Nanobody substitutions against a NifU family protein

The starting design was a nanobody set against a largely helical face of its target, a NifU family SUF system FeS assembly protein from unclassified Candidatus Arthromitus.

Target sequence: MDLDELYKDTILYYGKNTENKREVEPYDFKKRGVNHSCGDEITISMRVCDGIIDDIAFIGEGCMISMASTSIMIDLVKGKKVEEAKRIIDIFIRMIKREVTEDEINELGDGIVFQNMQNMPARVKCATLAWHTLNEIIQD

Starting nanobody: QVQLQESGGGLVQAGGSLRLSCAASGSLFRTNFIGWYRQAPGKQREFVAISSERIELYAGSVKGRFTISRDNAKNTVYLQMNSLEPEDTAVYYCNVIGYLKEYWGQGTQVTVSA

Here is the predicted structure of the unmutated complex.
């Protein structure tokens, strides 16, 4: 198995996984993100307690890349401080631009499977939709 | 640089078992894909198994016989090899997938005698 096959299989695993496909109740924040180019549509719901993301989940439909990226993002940020989630989002977006260090990328867990997404410019929006959607939630 | 140290190789009879260990230094262990490749004499290096915290993948030729596992407290990945066959004879390499590059250990020899 070469590196591209490993990344494809990991994306397939997360894209089919439904553990994070639910609504959060009660929620503090809820935001819809849409990528009309790929037909991707997600809605993130999130509850924050004392600056910590107590629960977060999503509903929606999209391509395998957007579904996998959303599920990975949720796994990474659930239980983290909001400020930590902001940093993780920044690292992910900068990874797509190839502007991160090796130490920073260690915070992305399985999100590293998207590190070669720059080679597929049409898929970058799919990979980043969830991250931009969450960033809009927590900027405020 | 990441340091990868394999151990646990040796000589074993067909049908036997071995447990390989890969100790990773530094912080790369807990967030990355870590796995095993092998290379028999005169052959290309081939995939054996790889894991992250949520994913385990195996080559078809070893599925059901080999099990990969992790010990996060020791920064160590294990390969439990059961029902060994002479065709499993190879140098086994630990591999860590980092940012835009891979890291390799020096390898440990596994020899399975008929």
């Amino acid at each position: 198995m070469d590196l591209d096959e490993l990344y494809k299989d990991t994306i397939l695993y997360y894209g089919k996984n439904t553990e994070n496909k639910r609504e959060v109740e009660p929620y503090d924040f809820k935001k819809r993100g849409v990528n009309h180019s790929c037909g991707d549509e997600i809605t993130i719901s999130m509850r924050v307690c004392d600056g910590i993301i107590d629960d977060i989940a999503f509903i929606g439909e999209g391509c395998m890349i957007s579904m996998a990226s959303t599920s990975i993002m949720i796994d990474l940020v659930k239980g983290k401080k909001v400020e930590e989630a902001k940093r993780i989002i920044d690292i992910f977006i900068r990874m797509i631009k190839r502007e991160v260090t090796e130490d920073e990328i260690n915070e992305l867990g399985d999100g590293i499977v998207f590190q070669n997404m720059q080679n597929m410019p049409a898929r970058v929006k799919c990979a980043t939709l969830a991250w931009h959607t969450l960033n809009e939630i927590i900027q405020d | 640089q990441v340091q990868l140290q394999e151990s646990g190789g040796g000589l074993v009879q067909a049908g036997g078992s071995l447990r390989l260990s890969c100790a990773a230094s530094g912080s790369l262990f807990r967030t990355n894909f870590i796995g095993w490749y092998r290379q028999a004499p005169g052959k290309q290096r081939e995939f054996v198994a790889i894991s992250s915290e949520r994913i385990e993948l195996y080559a078809g030729s070893v599925k059901g016989r080999f099990t990969i596992s992790r010990d996060n407290a020791k920064n160590t990945v294990y390969l439990q090899m059961n029902s060994l066959e002479p065709e499993d004879t190879a140098v086994y390499y630990c591999n860590v997938i980092g940012y835009l590059k891979e890291y390799w250990g020096q390898g440990t020899q596994v020899t399975v005698s008929a």

Numbering is sequential along each chain and follows no antibody scheme. In the binder's CDR1, Phe33 lay against target Leu6, Thr10, Asp110, Ile112 and Val113. In CDR2, Arg54 formed salt bridges with target Glu19 and Asp75, while CDR3 met the target around Glu102 and Gln115. All structures and outcomes here were computed, and none was checked by experiment.

Substitutions always refer to the binder. Each mutant was made from, and compared with, the running best, initially the starting design.

The first mutant combined p.Asn32Leu in CDR1 with p.Ile50Leu and p.Ser52His in CDR2, and predicted affinity was lower. Binder Asn32 and Ser52 had hydrogen-bonded to target Asn106 and Asp110, and binder Ile50 had touched target Leu6. Leucine cannot replace the asparagine's side-chain bond, but with no reliable pose the cause stayed uncertain.

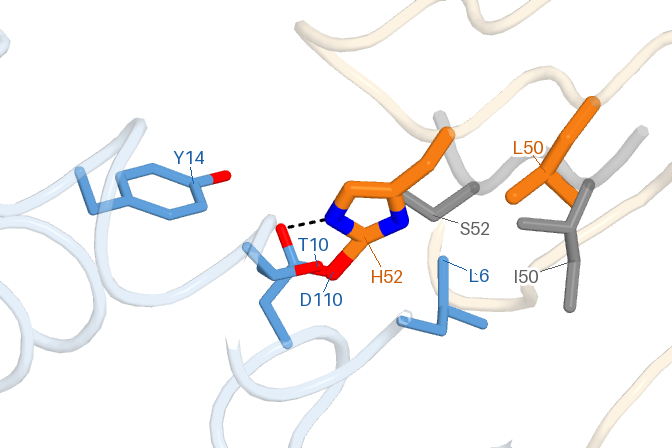
Substitutions p.Ser52His and p.Ile50Leu near target Leu6, Thr10 and Asp110, with old side chains gray, new ones orange and target residues blue. Each close-up shows one of several predicted models, with close polar atoms joined by dashes; some don't hold up in repeat predictions, and the text doesn't count them.

With p.Thr31Asn and p.Phe33Trp in CDR1 and p.Leu57Asn in CDR2, the modelled interaction got weaker. The original residues had met target Asn106, the Leu6 patch and Met1, respectively. The mutant could not be placed confidently; tryptophan may have been too bulky for the phenylalanine's site.

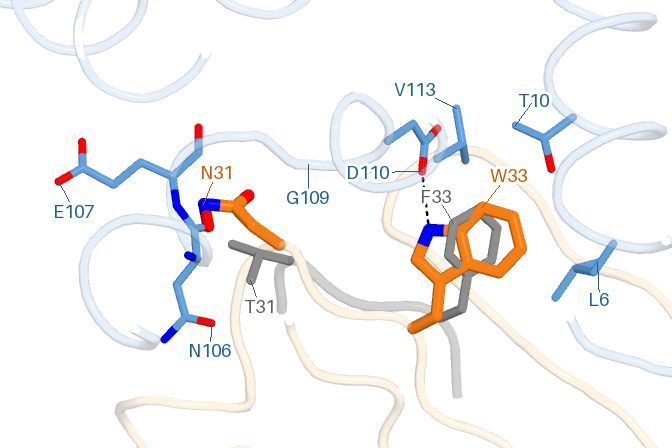
Substitutions p.Phe33Trp and p.Thr31Asn with target Leu6, Asn106 and Val113.

The CDR3 substitution p.Tyr99Thr left computed binding about level. Tyrosine had rested against target Val100, Ile105 and Gln115, whereas threonine touched target Glu102. Binder Leu100 moved its backbone hydrogen bond from target Gln115 to Glu102, so new contacts perhaps offset the lost ones. Tyrosine was retained.

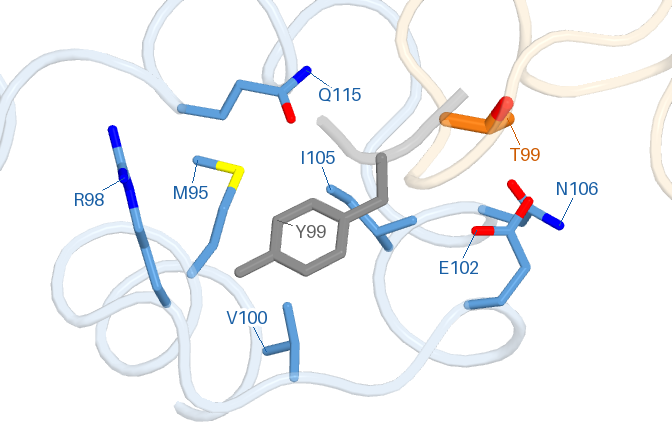
Substitution p.Tyr99Thr among target Val100, Glu102, Ile105 and Gln115.

A mutant carrying p.Phe33Tyr, p.Arg54Trp and p.Ile55Tyr was predicted to bind far more weakly. Its position on the target was unresolved. It added a hydroxyl at a largely nonpolar site, removed the charge paired with target Glu19 and Asp75, and enlarged the CDR2 residue beside target Thr10 and Tyr13. Any of these could have mattered.

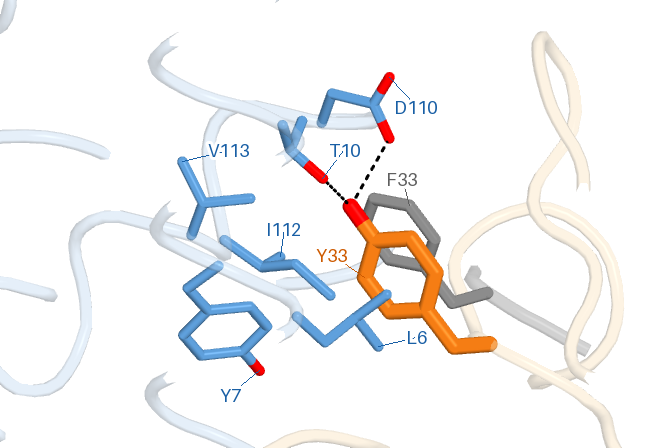
Substitution p.Phe33Tyr with target Leu6, Thr10, Ile112 and Val113.

Computed binding went down when p.Thr31Val was joined by p.Gly98Ile and p.Tyr103His in CDR3. The old residues had hydrogen-bonded to target Asn106, Gln115 and Glu102, respectively, the glycine through its backbone. Valine lacks threonine's hydroxyl and isoleucine needs more room than glycine, but no dependable pose showed what had changed.

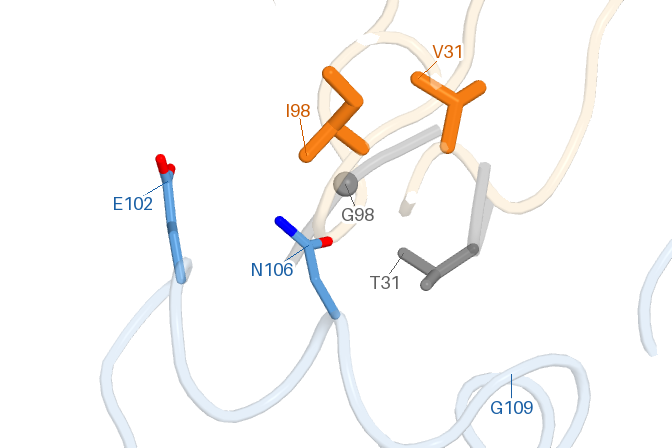
Substitutions p.Thr31Val and p.Gly98Ile near target Glu102, Asn106 and Gly109.

On its own, p.Gly98Tyr was inferior by the score. The backbone bond to target Gln115 could no longer be assessed, since the placement was uncertain. Together with the isoleucine mutant, this suggested that the position had little room, or needed glycine's backbone freedom.

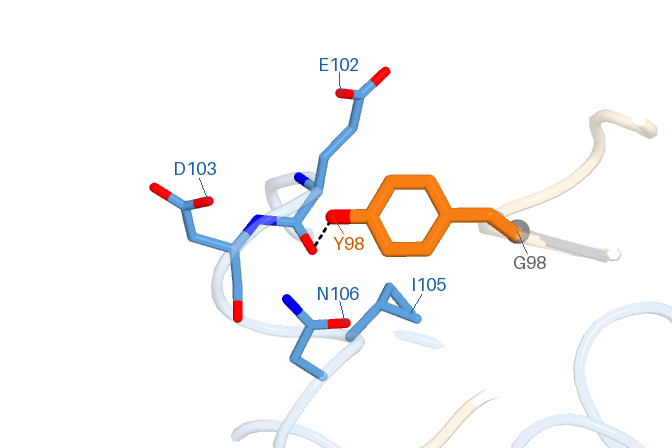
Substitution p.Gly98Tyr near target Glu102, Ile105 and Asn106.

Combining p.Leu28Gly and p.Asn32Tyr in CDR1 with p.Ser52Phe lowered predicted affinity. Binder Leu28 had only grazed target Glu102, while the other substitutions put rings where small polar groups had bonded to target Asn106 and Asp110. Crowding was plausible, although no trustworthy complex emerged.

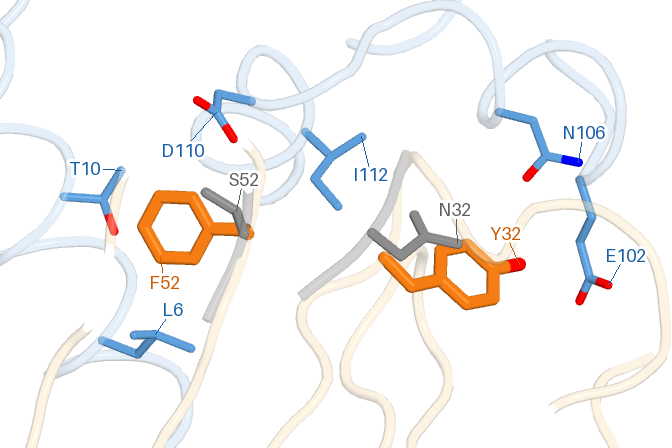
Substitutions p.Asn32Tyr and p.Ser52Phe with target Asn106, Asp110 and Ile112.

After p.Tyr99Leu, the modelled interaction was weaker. Nothing definite could be said of leucine's contacts with target Val100, Ile105 or Gln115. Since the smaller threonine had been tolerated, loss of the ring alone did not explain this result.

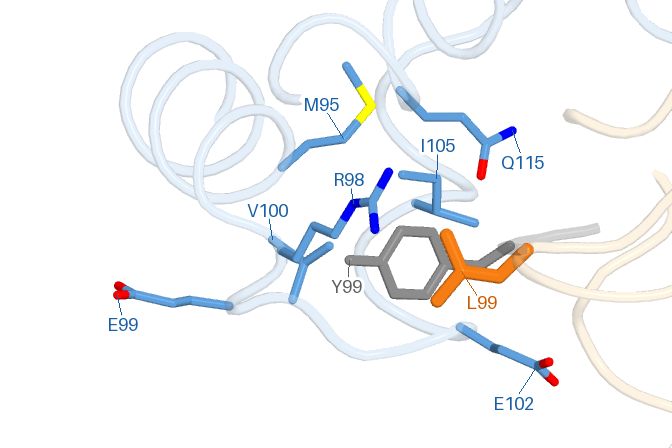
Substitution p.Tyr99Leu among target Val100, Ile105 and Gln115.

For p.Ile50Met, p.Ser52His and p.Tyr103Asp together, computed binding fell. The pose was again doubtful. Methionine altered the side chain facing target Leu6, histidine replaced the small partner of target Asp110, and aspartate may have repelled target Glu102, to which tyrosine had hydrogen-bonded.

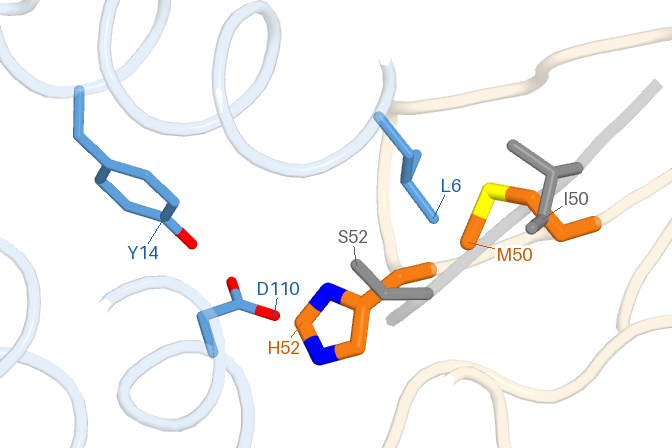
Substitutions p.Ser52His and p.Ile50Met near target Leu6, Tyr14 and Asp110.

The single substitution p.Asn32Arg made predicted affinity much higher. Asparagine had simply hydrogen-bonded to target Asn106. Arginine kept that bond, lay along target Ile105, and engaged target Glu102 through both a salt bridge and a hydrogen bond to its backbone. Binder Tyr99 also gained contact with that glutamate, and binder Ile97 with target Ile112. A long, positive side chain apparently suited this acidic spot, and the mutant became the running best.

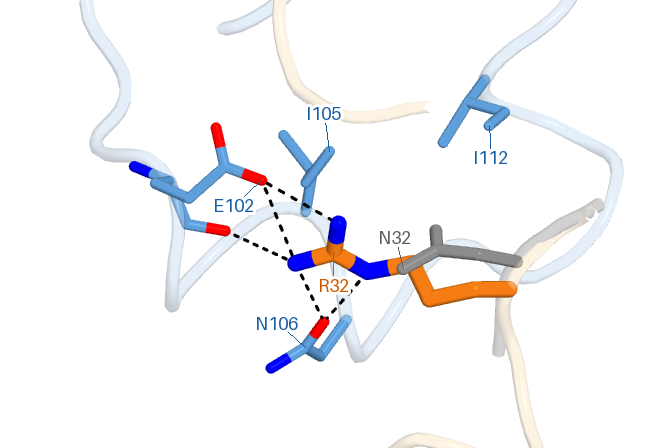
Substitution p.Asn32Arg with target Glu102, Ile105 and Asn106.

Tried alone, p.Thr31Asn made no appreciable difference to computed binding. Asparagine preserved the hydrogen bond to the backbone of target Asn106 and touched target Gly109. Binder Ser27 gained a backbone bond to target Asn106, while binder Leu57 lost touch with target Met1. Either small polar residue seemed adequate, and threonine stayed.

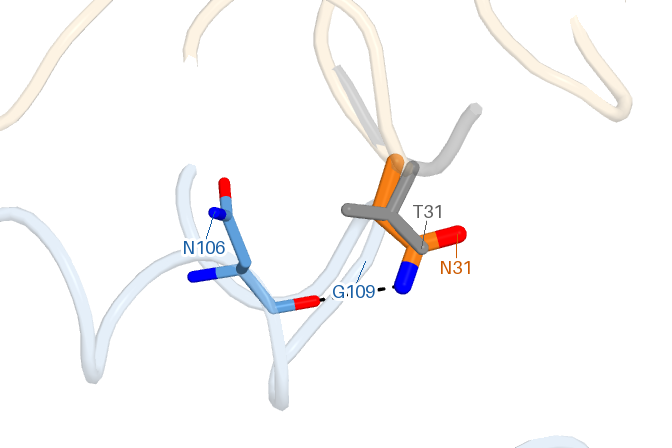
Substitution p.Thr31Asn beside target Asn106 and Gly109.

When p.Thr31Asn came with p.Ile34Val in CDR1 and p.Leu57Phe, the modelled interaction got stronger. Binder Asn31 behaved as before, and position 34 had no steady contact with either side chain. Leucine at 57 had reached only target Met1, whereas phenylalanine also covered Leu6, Asp9 and Thr10. Binder Arg30 gained a salt bridge with target Glu107. The ring's wider coverage was a plausible contributor, though it was not tested alone. All three substitutions entered the running best.

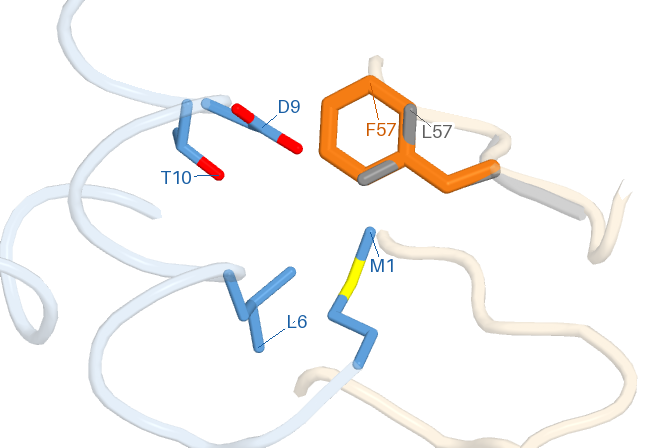
Substitution p.Leu57Phe with target Met1, Leu6, Asp9 and Thr10.

With p.Phe33Arg, computed binding dropped sharply. No convincing pose remained. Although target Asp110 was nearby, phenylalanine had also nestled against target Leu6, Ile112 and Val113, so the site probably wanted a snug nonpolar ring more than a charge partner.

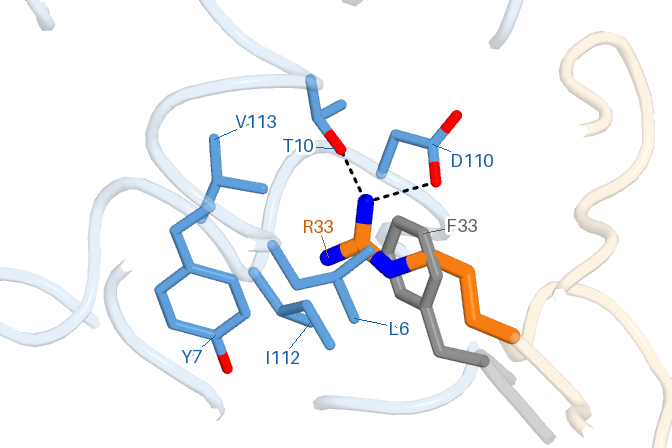
Substitution p.Phe33Arg among target Leu6, Asp110, Ile112 and Val113.

Predicted affinity was essentially unchanged by p.Ile55Leu. Leucine still touched target Thr10 and Tyr13 but no longer Tyr14, and binder Ile97 lost contact with target Leu6. Those contacts seemed dispensable, and the running best stood.

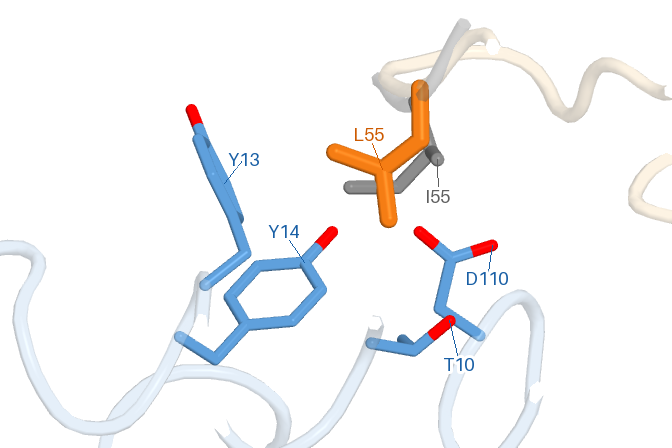
Substitution p.Ile55Leu beside target Thr10, Tyr13 and Tyr14.

The combination of p.Phe33Asn, p.Ser52Lys and, in CDR3, p.Ile97Tyr was far inferior by the score. It could not be positioned with confidence. The ring at 33 and the serine bonded to target Asp110 were gone, and tyrosine replaced an isoleucine fitted against target Leu3, Leu6 and Ile112. Disturbed nonpolar packing was one possible cause.

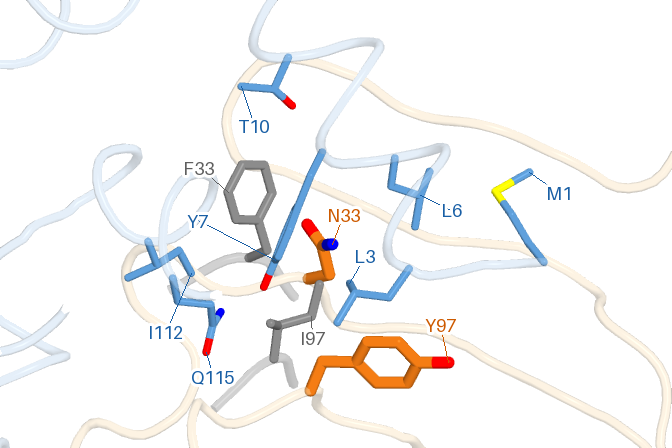
Substitutions p.Phe33Asn and p.Ile97Tyr with target Leu3, Leu6 and Ile112.

Together, p.Phe57Ser, p.Tyr99Gln and p.Tyr103Lys greatly weakened the modelled interaction. They removed aromatic rings that had lain against the target near Met1, Ile105 and Glu102, respectively. Lysine might have paired with that glutamate, but the pose was too uncertain to tell or to apportion the loss.

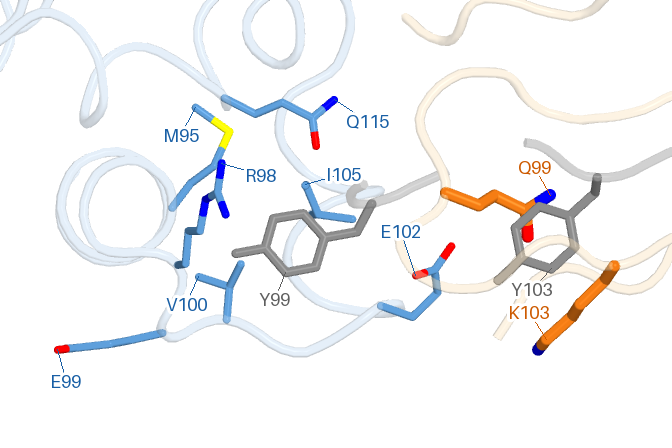
Substitutions p.Tyr99Gln and p.Tyr103Lys near target Val100, Glu102 and Ile105.

A mutant with p.Glu53Val and p.Ile55Leu in CDR2 and p.Tyr99Phe and p.Glu102Gln in CDR3 was predicted to bind more tightly. Binder Glu53 had made no steady contact, but valine touched target Gly109 and Asp110, and the binder backbone at 53 and 54 now hydrogen-bonded to that aspartate. Binder Leu55 again lay against target Thr10 and Tyr13.

Binder Phe99 kept tyrosine's contacts with target Val100 and Ile105 and its backbone bond to target Glu102, and also reached target Met95, Arg98 and Gln115. Binder Gln102 merely brushed target Leu3, where glutamate had made no lasting contact. Shedding negative charges may have helped against this acidic face, though no substitution could be credited individually. All four were carried forward.

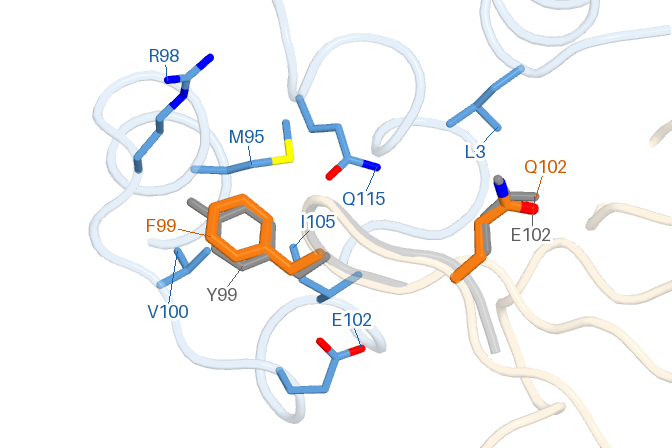
Substitutions p.Tyr99Phe and p.Glu102Gln with target Leu3, Met95, Arg98, Val100 and Ile105.

The reversion p.Leu55Ile held computed binding about steady. Both isomers rested against target Thr10 and Tyr13, again suggesting that the branching of this side chain mattered little. Leucine remained.

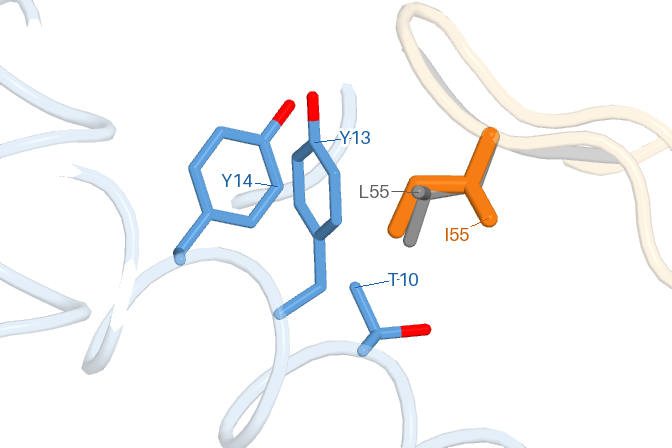
Substitution p.Leu55Ile beside target Thr10, Tyr13 and Tyr14.

The best design overall carried p.Thr31Asn, p.Asn32Arg, p.Ile34Val, p.Glu53Val, p.Ile55Leu, p.Leu57Phe, p.Tyr99Phe and p.Glu102Gln. Its predicted affinity was much higher than at the start, and its interface was modelled with confidence.

Final nanobody: QVQLQESGGGLVQAGGSLRLSCAASGSLFRNRFVGWYRQAPGKQREFVAISSVRLEFYAGSVKGRFTISRDNAKNTVYLQMNSLEPEDTAVYYCNVIGFLKQYWGQGTQVTVSA

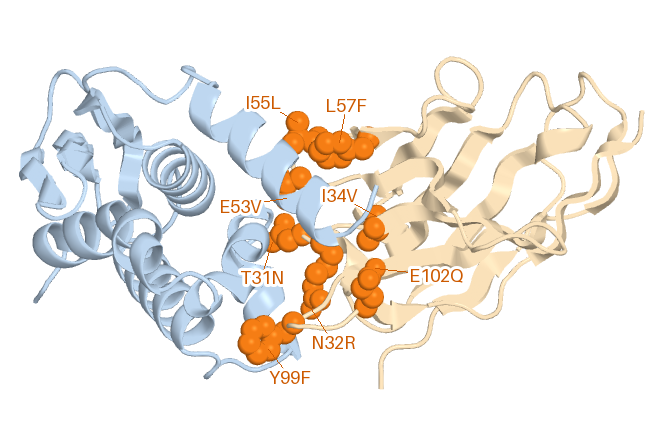
The final complex, with the target pale blue, the binder pale orange and side chains that differ from the start as orange spheres.

The predictions favored a nonpolar center bordered by positive charges. Binder Phe33 filled the site formed by target Leu6, Ile112 and Val113, with binder Ile50 and Ile97 alongside. Arginine at binder position 32, reaching target Glu102, gave the clearest single gain, and binder Arg30 and Arg54 met further acids. Binder Ser52 and Tyr103 supplied hydrogen bonds to target Asp110 and Glu102, and the Gly98 backbone bonded to target Gln115.

Phenylalanines at binder positions 57 and 99, valine at 53 and glutamine at 102 were favored only within combinations. Position 31 accepted threonine or asparagine, and position 55 leucine or isoleucine. The predictions argued against arginine at 33, a bulky side chain at 98 and leucine at 99. Less certainly, because the evidence came from combined substitutions, they also discouraged other replacements of Phe33, enlarging Ser52, and giving up Arg54 or Tyr103.